The target is an anti-sigma factor antagonist from Myxococcia.

Target sequence: MLKHELTEQAGVVVLRVQEENLDALTVPEARLLVEQLVERGGIKVVFEMSAVKVIDSSGVAIIVSLFKRLRALGGAVRVAGVAGQPKDIFAMLRLDQALPIFPTADEALKGF

Starting binder sequence: NHDEDDLNVVMVRNLKKIKKRLKKMKREGIGGSPETIQRMIDRVDVMIANFKEQFEIDEREANQ

Backbone model:
């Protein structure tokens, strides 16, 4: 079971990933969580990943999948806490220009 | 239903550009040993394959 916390503030679901690695070893469990969120329909999610120190392509793919699938249903995803190696990966892939990324979940919640 | 500038396409396109630069560096003998550059190329190929596999899964589920 992927370590995480789900909370809800003002109609927005905050998913805090509590794993240090978001990679091929942990992504299968992260996918289960993503499926559960998508099944709720067009909801708003903050994907908080400040605990994540290492991400690979599998981890990026699951975040992008959540973003695109929720947007298709009328929902939305904002990402918070991208730093270190994940920040380098996001920049390489141009995701820092394509995804709404915020320094903290509190900032991501403003106006959401 | 518009795919122009889709995140999936953008990510794979950028990885392919990186791969082209790495192949040129390897051919010209710059930026490191050929073995080190080849390992970078191999990692980029794995990333491309993984993204394409996930995109195909997502497309199948979206088309139901």
């Amino acid at each position: 079971m992927l370590k995480h916390e789900l909370t809800e503030q003002a109609g927005v679901v905050v998913l805090r990933v509590q794993e240090e690695n978001l990679d091929a070893l942990t992504v299968p469990e992260a996918r289960l969580l993503v499926e559960q969120l998508v099944e709720r329909g067009g909801i708003k999610v903050v994907f908080e990943m400040s605990a994540v120190k290492v991400i690979d392509s599998s981890g990026v793919a699951i975040i992008v999948s959540l973003f695109k699938r929720l947007r298709a249903l009328g929902g939305a995803v904002r990402v918070a806490g991208v730093a270190g190696q994940p920040k380098d990966i996001f920049a390489m892939l141009r995701l820092d220009q394509a995804l709404p990324i915020f320094p903290t979940a509190d900032e991501a919640l403003k106006g959401f | 239903n518009h795919d122009e500038d889709d995140l999936n396409v953008v990510m794979v396109r950028n990885l392919k550009k990186i791969k082209k630069r790495l192949k040129k560096m390897k051919r010209e003998g710059i930026g490191g040993s050929p073995e080190t550059i080849q390992r970078m190329i191999d990692r980029v190929d794995v990333m491309i394959a993984n993204f394409k596999e996930q995109f195909e899964i997502d497309e199948r589920e979206a088309n139901q």

Every structure and binding outcome described here is a computational prediction, not a measurement.

## Variant 1: Glu61Asp

Problem: What does Glu61Asp, in the binder's second helix, do to the starting design?

Solution: Computed binding stays about the same. Glu61 forms a salt bridge with target Arg69 but also lies near the like charge of target Glu35. The shorter aspartate only grazes Arg69, so an attraction and a repulsion may be lost together. The starting design remains the running best.

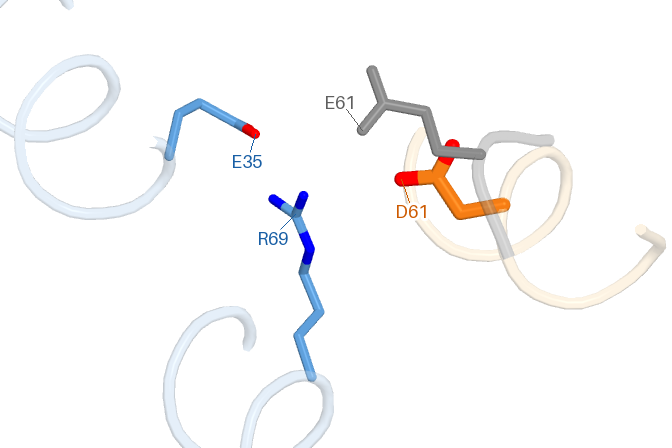
Glu61Asp beside target Glu35 and Arg69, with the old side chain in gray, the new one in orange and target residues in blue. These views use one predicted model apiece and draw its polar contacts as dashes; the text goes by what most predictions agree on, which may be fewer bonds.

## Variant 2: Met11Leu

Problem: How does the binder fare with Met11Leu in its first helix?

Solution: The replacement is computed to be neutral and is not kept. Met11 rests against target Val64, Leu93 and Leu95, and leucine retains all but Leu93. Nearby, binder Leu7 trades target Ala98 for Lys68. Either hydrophobic side chain seems adequate here.

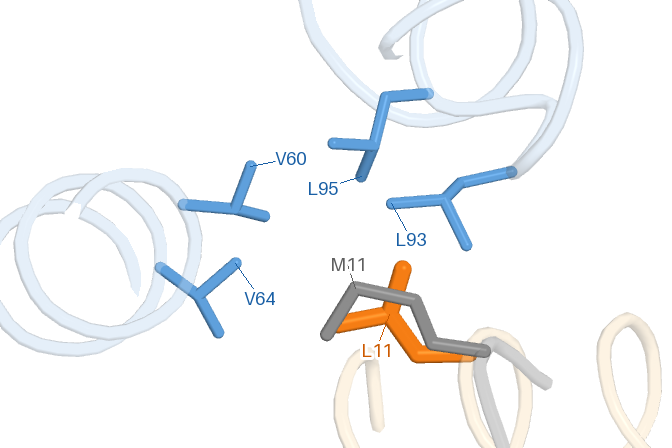
Met11Leu with target Val60, Val64, Leu93 and Leu95.

## Variant 3: Asp6Leu

Problem: What follows from Asp6Leu, in the loop before the binder's first helix?

Solution: The variant is predicted to bind more weakly and is dropped. Asp6 makes a salt bridge with target Lys68, which uncharged leucine cannot do. That loss is a likely cause, though the variant cannot be placed reliably on the target.

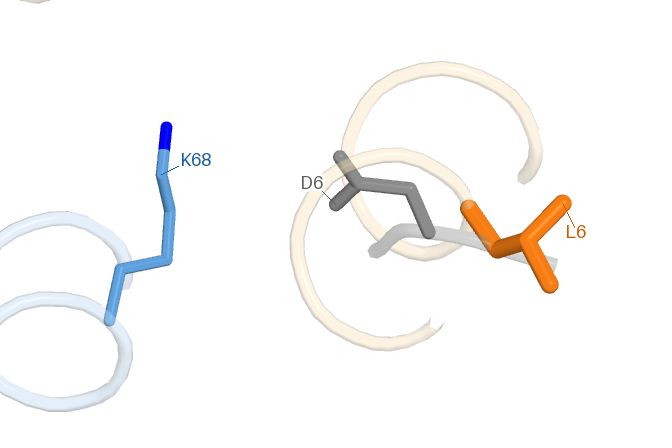
Asp6Leu next to target Lys68.

## Variant 4: Asn8Leu

Problem: What is the effect of Asn8Leu in the binder's first helix?

Solution: Predicted binding hardly moves, so Asn8 stays. Asparagine lies against target Lys68, whereas leucine meets target Val64, and binder Gln54 loses its hydrogen bond to target Arg31. The new hydrophobic contact may simply offset these losses.

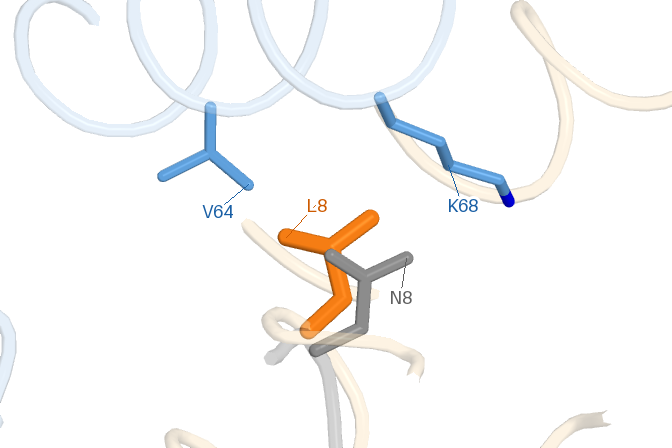
Asn8Leu with target Val64 and Lys68.

## Variant 5: Phe51Glu

Problem: How does Phe51Glu, in the binder's second helix, compare with the running best?

Solution: Computed binding goes down, and Phe51 is retained. Its ring covers target Ser57, Val60, Ala61 and Leu93, a mostly nonpolar patch. With glutamate, no dependable arrangement of the complex emerges, plausibly because the ring's packing is gone and a charge is costly to bury.

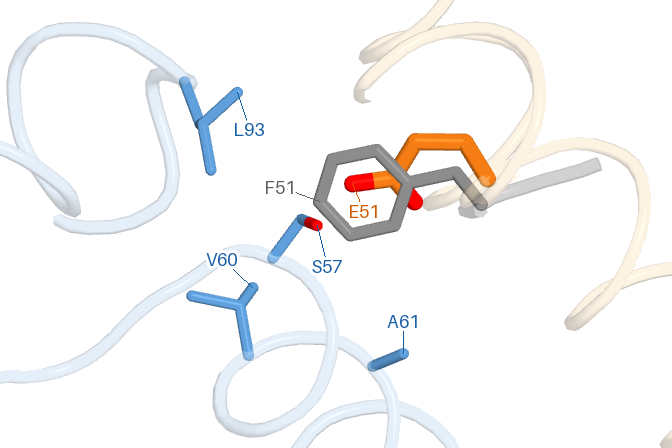
Phe51Glu, with the variant overlaid on the earlier design's pose, beside target Ser57, Val60, Ala61 and Leu93.

## Variant 6: Glu61Gln

Problem: What happens when Glu61Gln puts an amide in the binder's second helix?

Solution: The variant is predicted to bind about as tightly as the running best and is not adopted. Glutamine gives up the salt bridge to target Arg69 and only brushes target Glu35, with no charge to repel it. As with aspartate, the two effects may cancel.

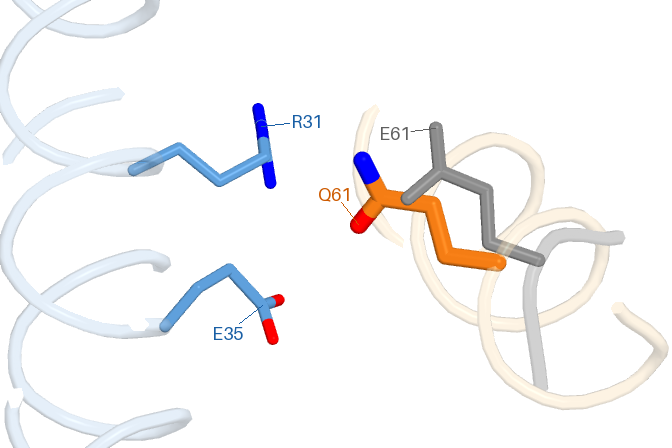
Glu61Gln, with the old binder overlaid on the new pose, near target Arg31 and Glu35.

## Variant 7: Asn8Phe

Problem: What does Asn8Phe do in the binder's first helix?

Solution: Computed binding goes up sharply, and this variant becomes the running best. Where asparagine meets only target Lys68, the ring spans Ala61, Val64, Ser65 and Lys68 along a target helix. Binder Met47 also gains contact with target Leu93, and binder Gln54 with target Ser65. Since leucine here makes no difference, the ring's size and shape probably matter beyond hydrophobicity alone.

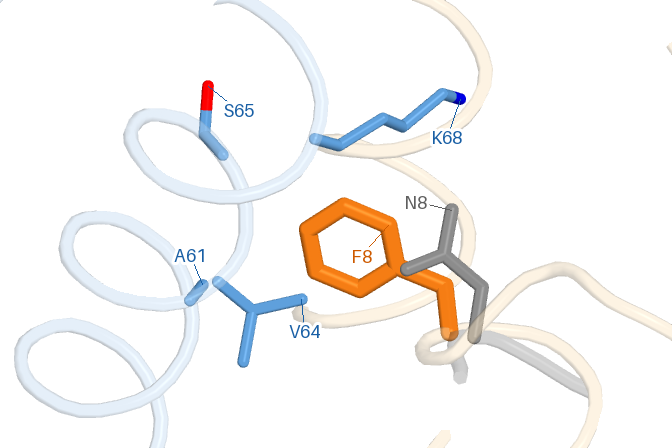
Asn8Phe with target Ala61, Val64, Ser65 and Lys68.

## Variant 8: Leu15His

Problem: With Phe8 in place, how does the binder respond to Leu15His in its first helix?

Solution: The replacement is computed to be strongly unfavorable and is discarded. Leu15 sits against target Leu93, while the histidine variant has no trustworthy placement. A polar ring is probably a poor partner for that aliphatic side chain.

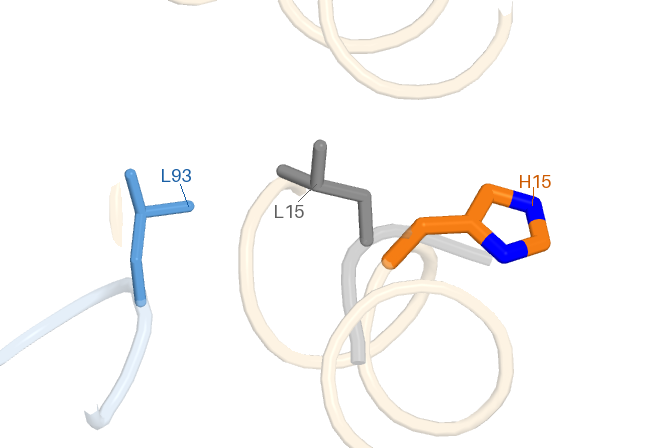
Leu15His beside target Leu93.

## Variant 9: Asn50Asp

Problem: What comes of Asn50Asp in the binder's second helix?

Solution: Computed binding is essentially unchanged, and Asn50 stays. Both side chains form a hydrogen bond with target Ser57, and aspartate also presses against that residue. Preserving the bond with a similar shape may explain why the charge is tolerated.

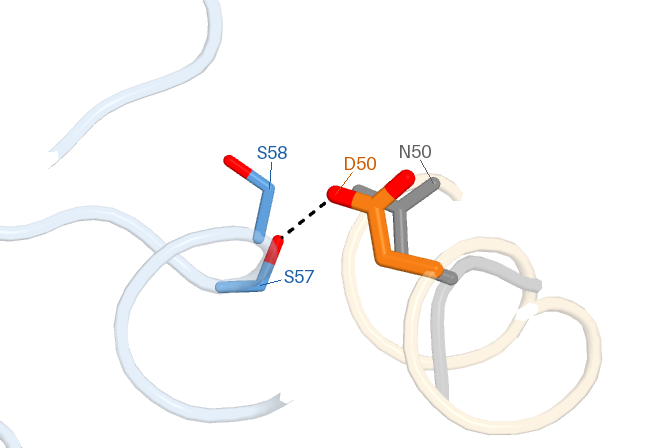
Asn50Asp with target Ser57 and Ser58.

## Variant 10: Met47Thr

Problem: How does Met47Thr, in the binder's second helix, affect the design?

Solution: Weaker binding is predicted, so Met47 is kept. In the running best it reaches target Ser57, Met92 and Leu93, but threonine touches only Ser57. The short, polar side chain apparently cannot stretch to the two hydrophobic residues.

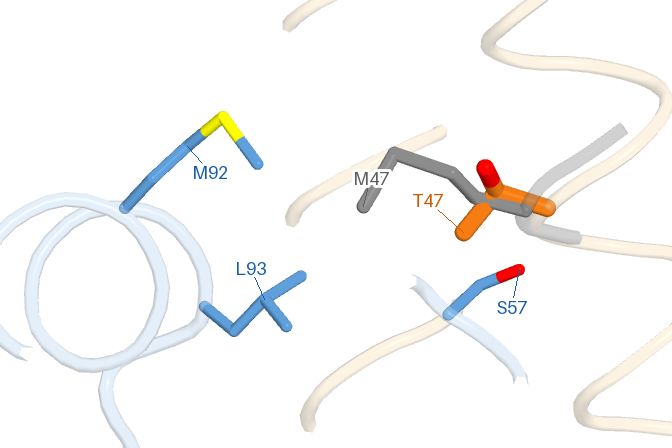
Met47Thr with target Ser57, Met92 and Leu93.

## Variant 11: Asn14Ile

Problem: What is the result of Asn14Ile in the binder's first helix?

Solution: The variant is predicted to bind more tightly, and Ile14 joins Phe8 in the running best. Asparagine contacts only target Arg94, while isoleucine keeps that contact and adds target Leu93. The extra hydrophobic packing likely outweighs a contact lost between binder Leu7 and target Leu99.

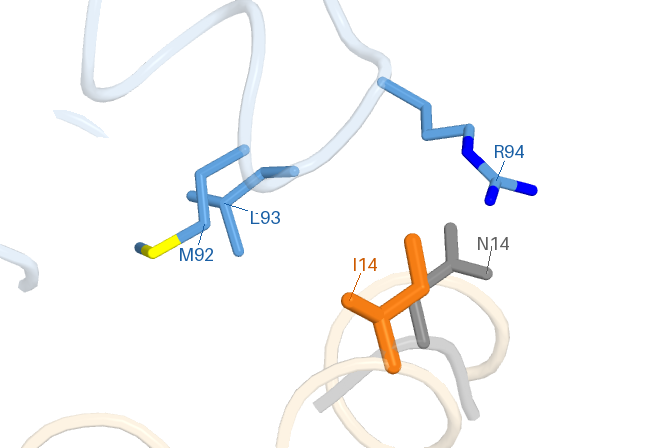
Asn14Ile with target Met92, Leu93 and Arg94.

## Variant 12: Phe55Tyr

Problem: How does the running best fare with Phe55Tyr in its second helix?

Solution: Predicted binding holds level, and the replacement is not kept. Either ring only skims target Lys68, so the added hydroxyl seems to have little to act on.

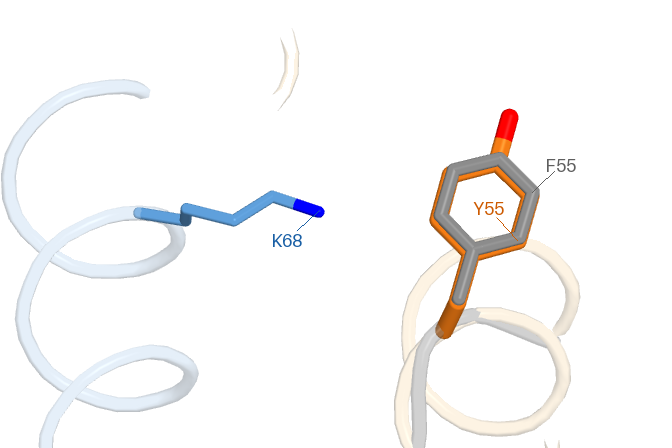
Phe55Tyr near target Lys68.

## Variant 13: Asn50Asp

Problem: What does Asn50Asp do now that the binder also carries Ile14?

Solution: It is again computed to be neutral, and the running best keeps Asn50. As before, aspartate preserves the hydrogen bond to target Ser57 and adds some packing against it, suggesting that either hydrogen-bonding partner serves.

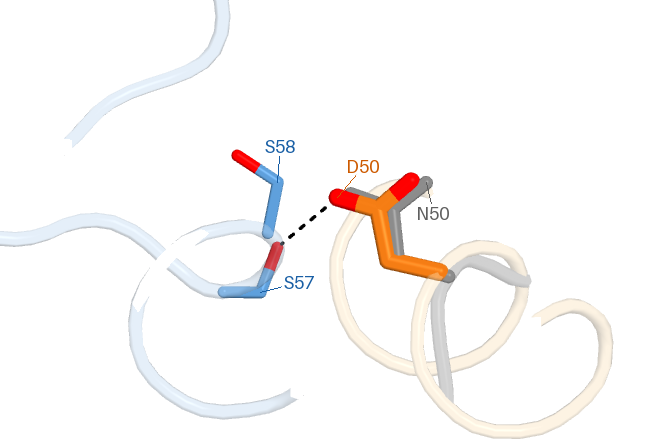
Asn50Asp beside target Ser57 and Ser58.

## Variant 14: Ile18Arg

Problem: What happens with Ile18Arg in the binder's first helix?

Solution: Computed binding shows little change, and Ile18 remains. Both residues lie against target Met92. Arginine's hydrocarbon stem may stand in for isoleucine while its charged tip stays in water.

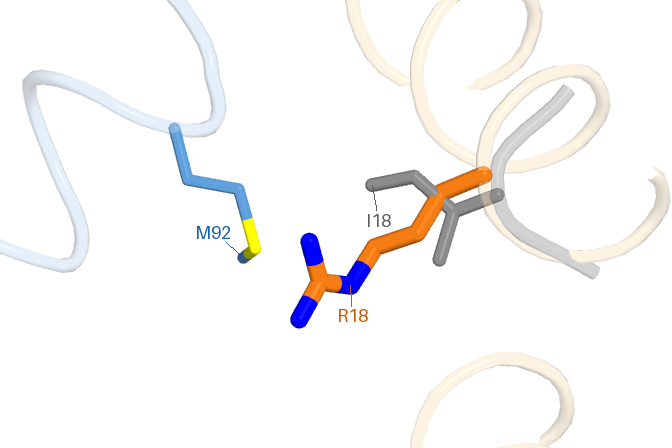
Ile18Arg next to target Met92.

## Variant 15: Leu7Glu

Problem: What is the effect of Leu7Glu at the start of the binder's first helix?

Solution: The variant is predicted to bind far more weakly and is set aside. Leu7 nestles among target Val64, Phe67 and Ala98, all nonpolar. The glutamate variant cannot be positioned with confidence, but a carboxylate would presumably be ill suited to such surroundings.

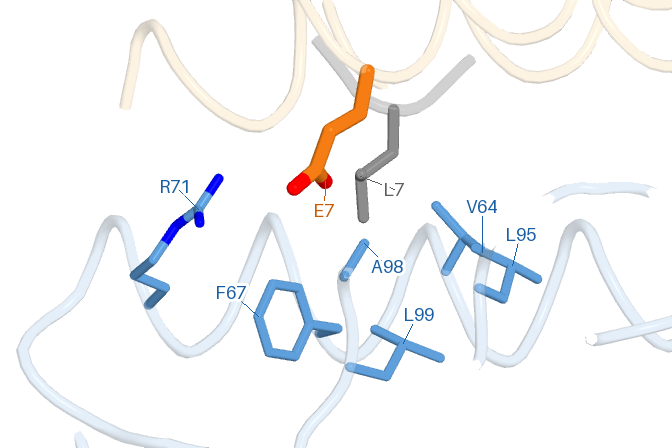
Leu7Glu, with the variant overlaid on the earlier design's pose, among target Val64, Phe67, Arg71, Leu95, Ala98 and Leu99.

## Variant 16: Phe51Ser

Problem: What follows from Phe51Ser in the binder's second helix?

Solution: Computed binding goes down steeply, and Phe51 stays. Serine is too small to replace the ring across target Ser57, Val60, Ala61 and Leu93, and the modelled complex is too uncertain to show new contacts. Because uncharged serine and charged glutamate are both unfavorable, lost nonpolar bulk is the likely common cause.

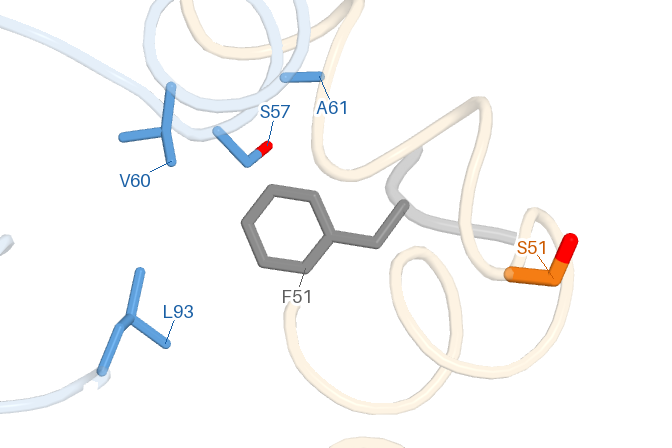
Phe51Ser, with the variant overlaid on the earlier design's pose, beside target Ser57, Val60, Ala61 and Leu93.

## The overall best design

The overall best carries Asn8Phe+Asn14Ile. It is predicted to bind far more tightly than the starting design, and its interface is modelled with confidence.

Final binder sequence: NHDEDDLFVVMVRILKKIKKRLKKMKREGIGGSPETIQRMIDRVDVMIANFKEQFEIDEREANQ

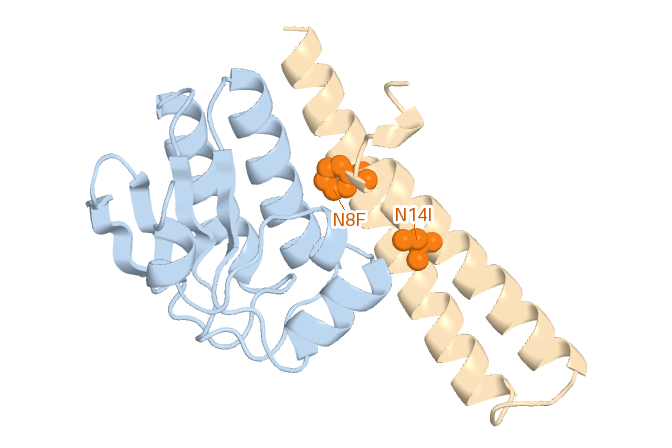
The whole final complex, with the target in pale blue, the binder in pale orange and the side chains from Asn8Phe+Asn14Ile as orange spheres.

## What this target wants from a binder

The predictions favor broad hydrophobic coverage from both binder helices. Aromatic rings suit binder position 8, along the target helix from Ala61 to Lys68, and position 51, over target Ser57, Val60, Ala61 and Leu93. Binder Leu7 fits among target Val64, Phe67 and Ala98. Target Leu93 is a hub, also met by binder Met11, Ile14, Leu15 and Met47. Nonpolar side chains are favored at these positions, with leucine an acceptable alternative at 11 and reach apparently important at 47.

Among the polar contacts, the predictions favor keeping binder Asp6 paired with target Lys68, while asparagine or aspartate at binder position 50 can bond to target Ser57. Binder positions 18, 55 and 61 tolerate the replacements tried, without gain. The changes to avoid are removing the acid at position 6 and putting polar or charged side chains at positions 7, 15, 47 and 51.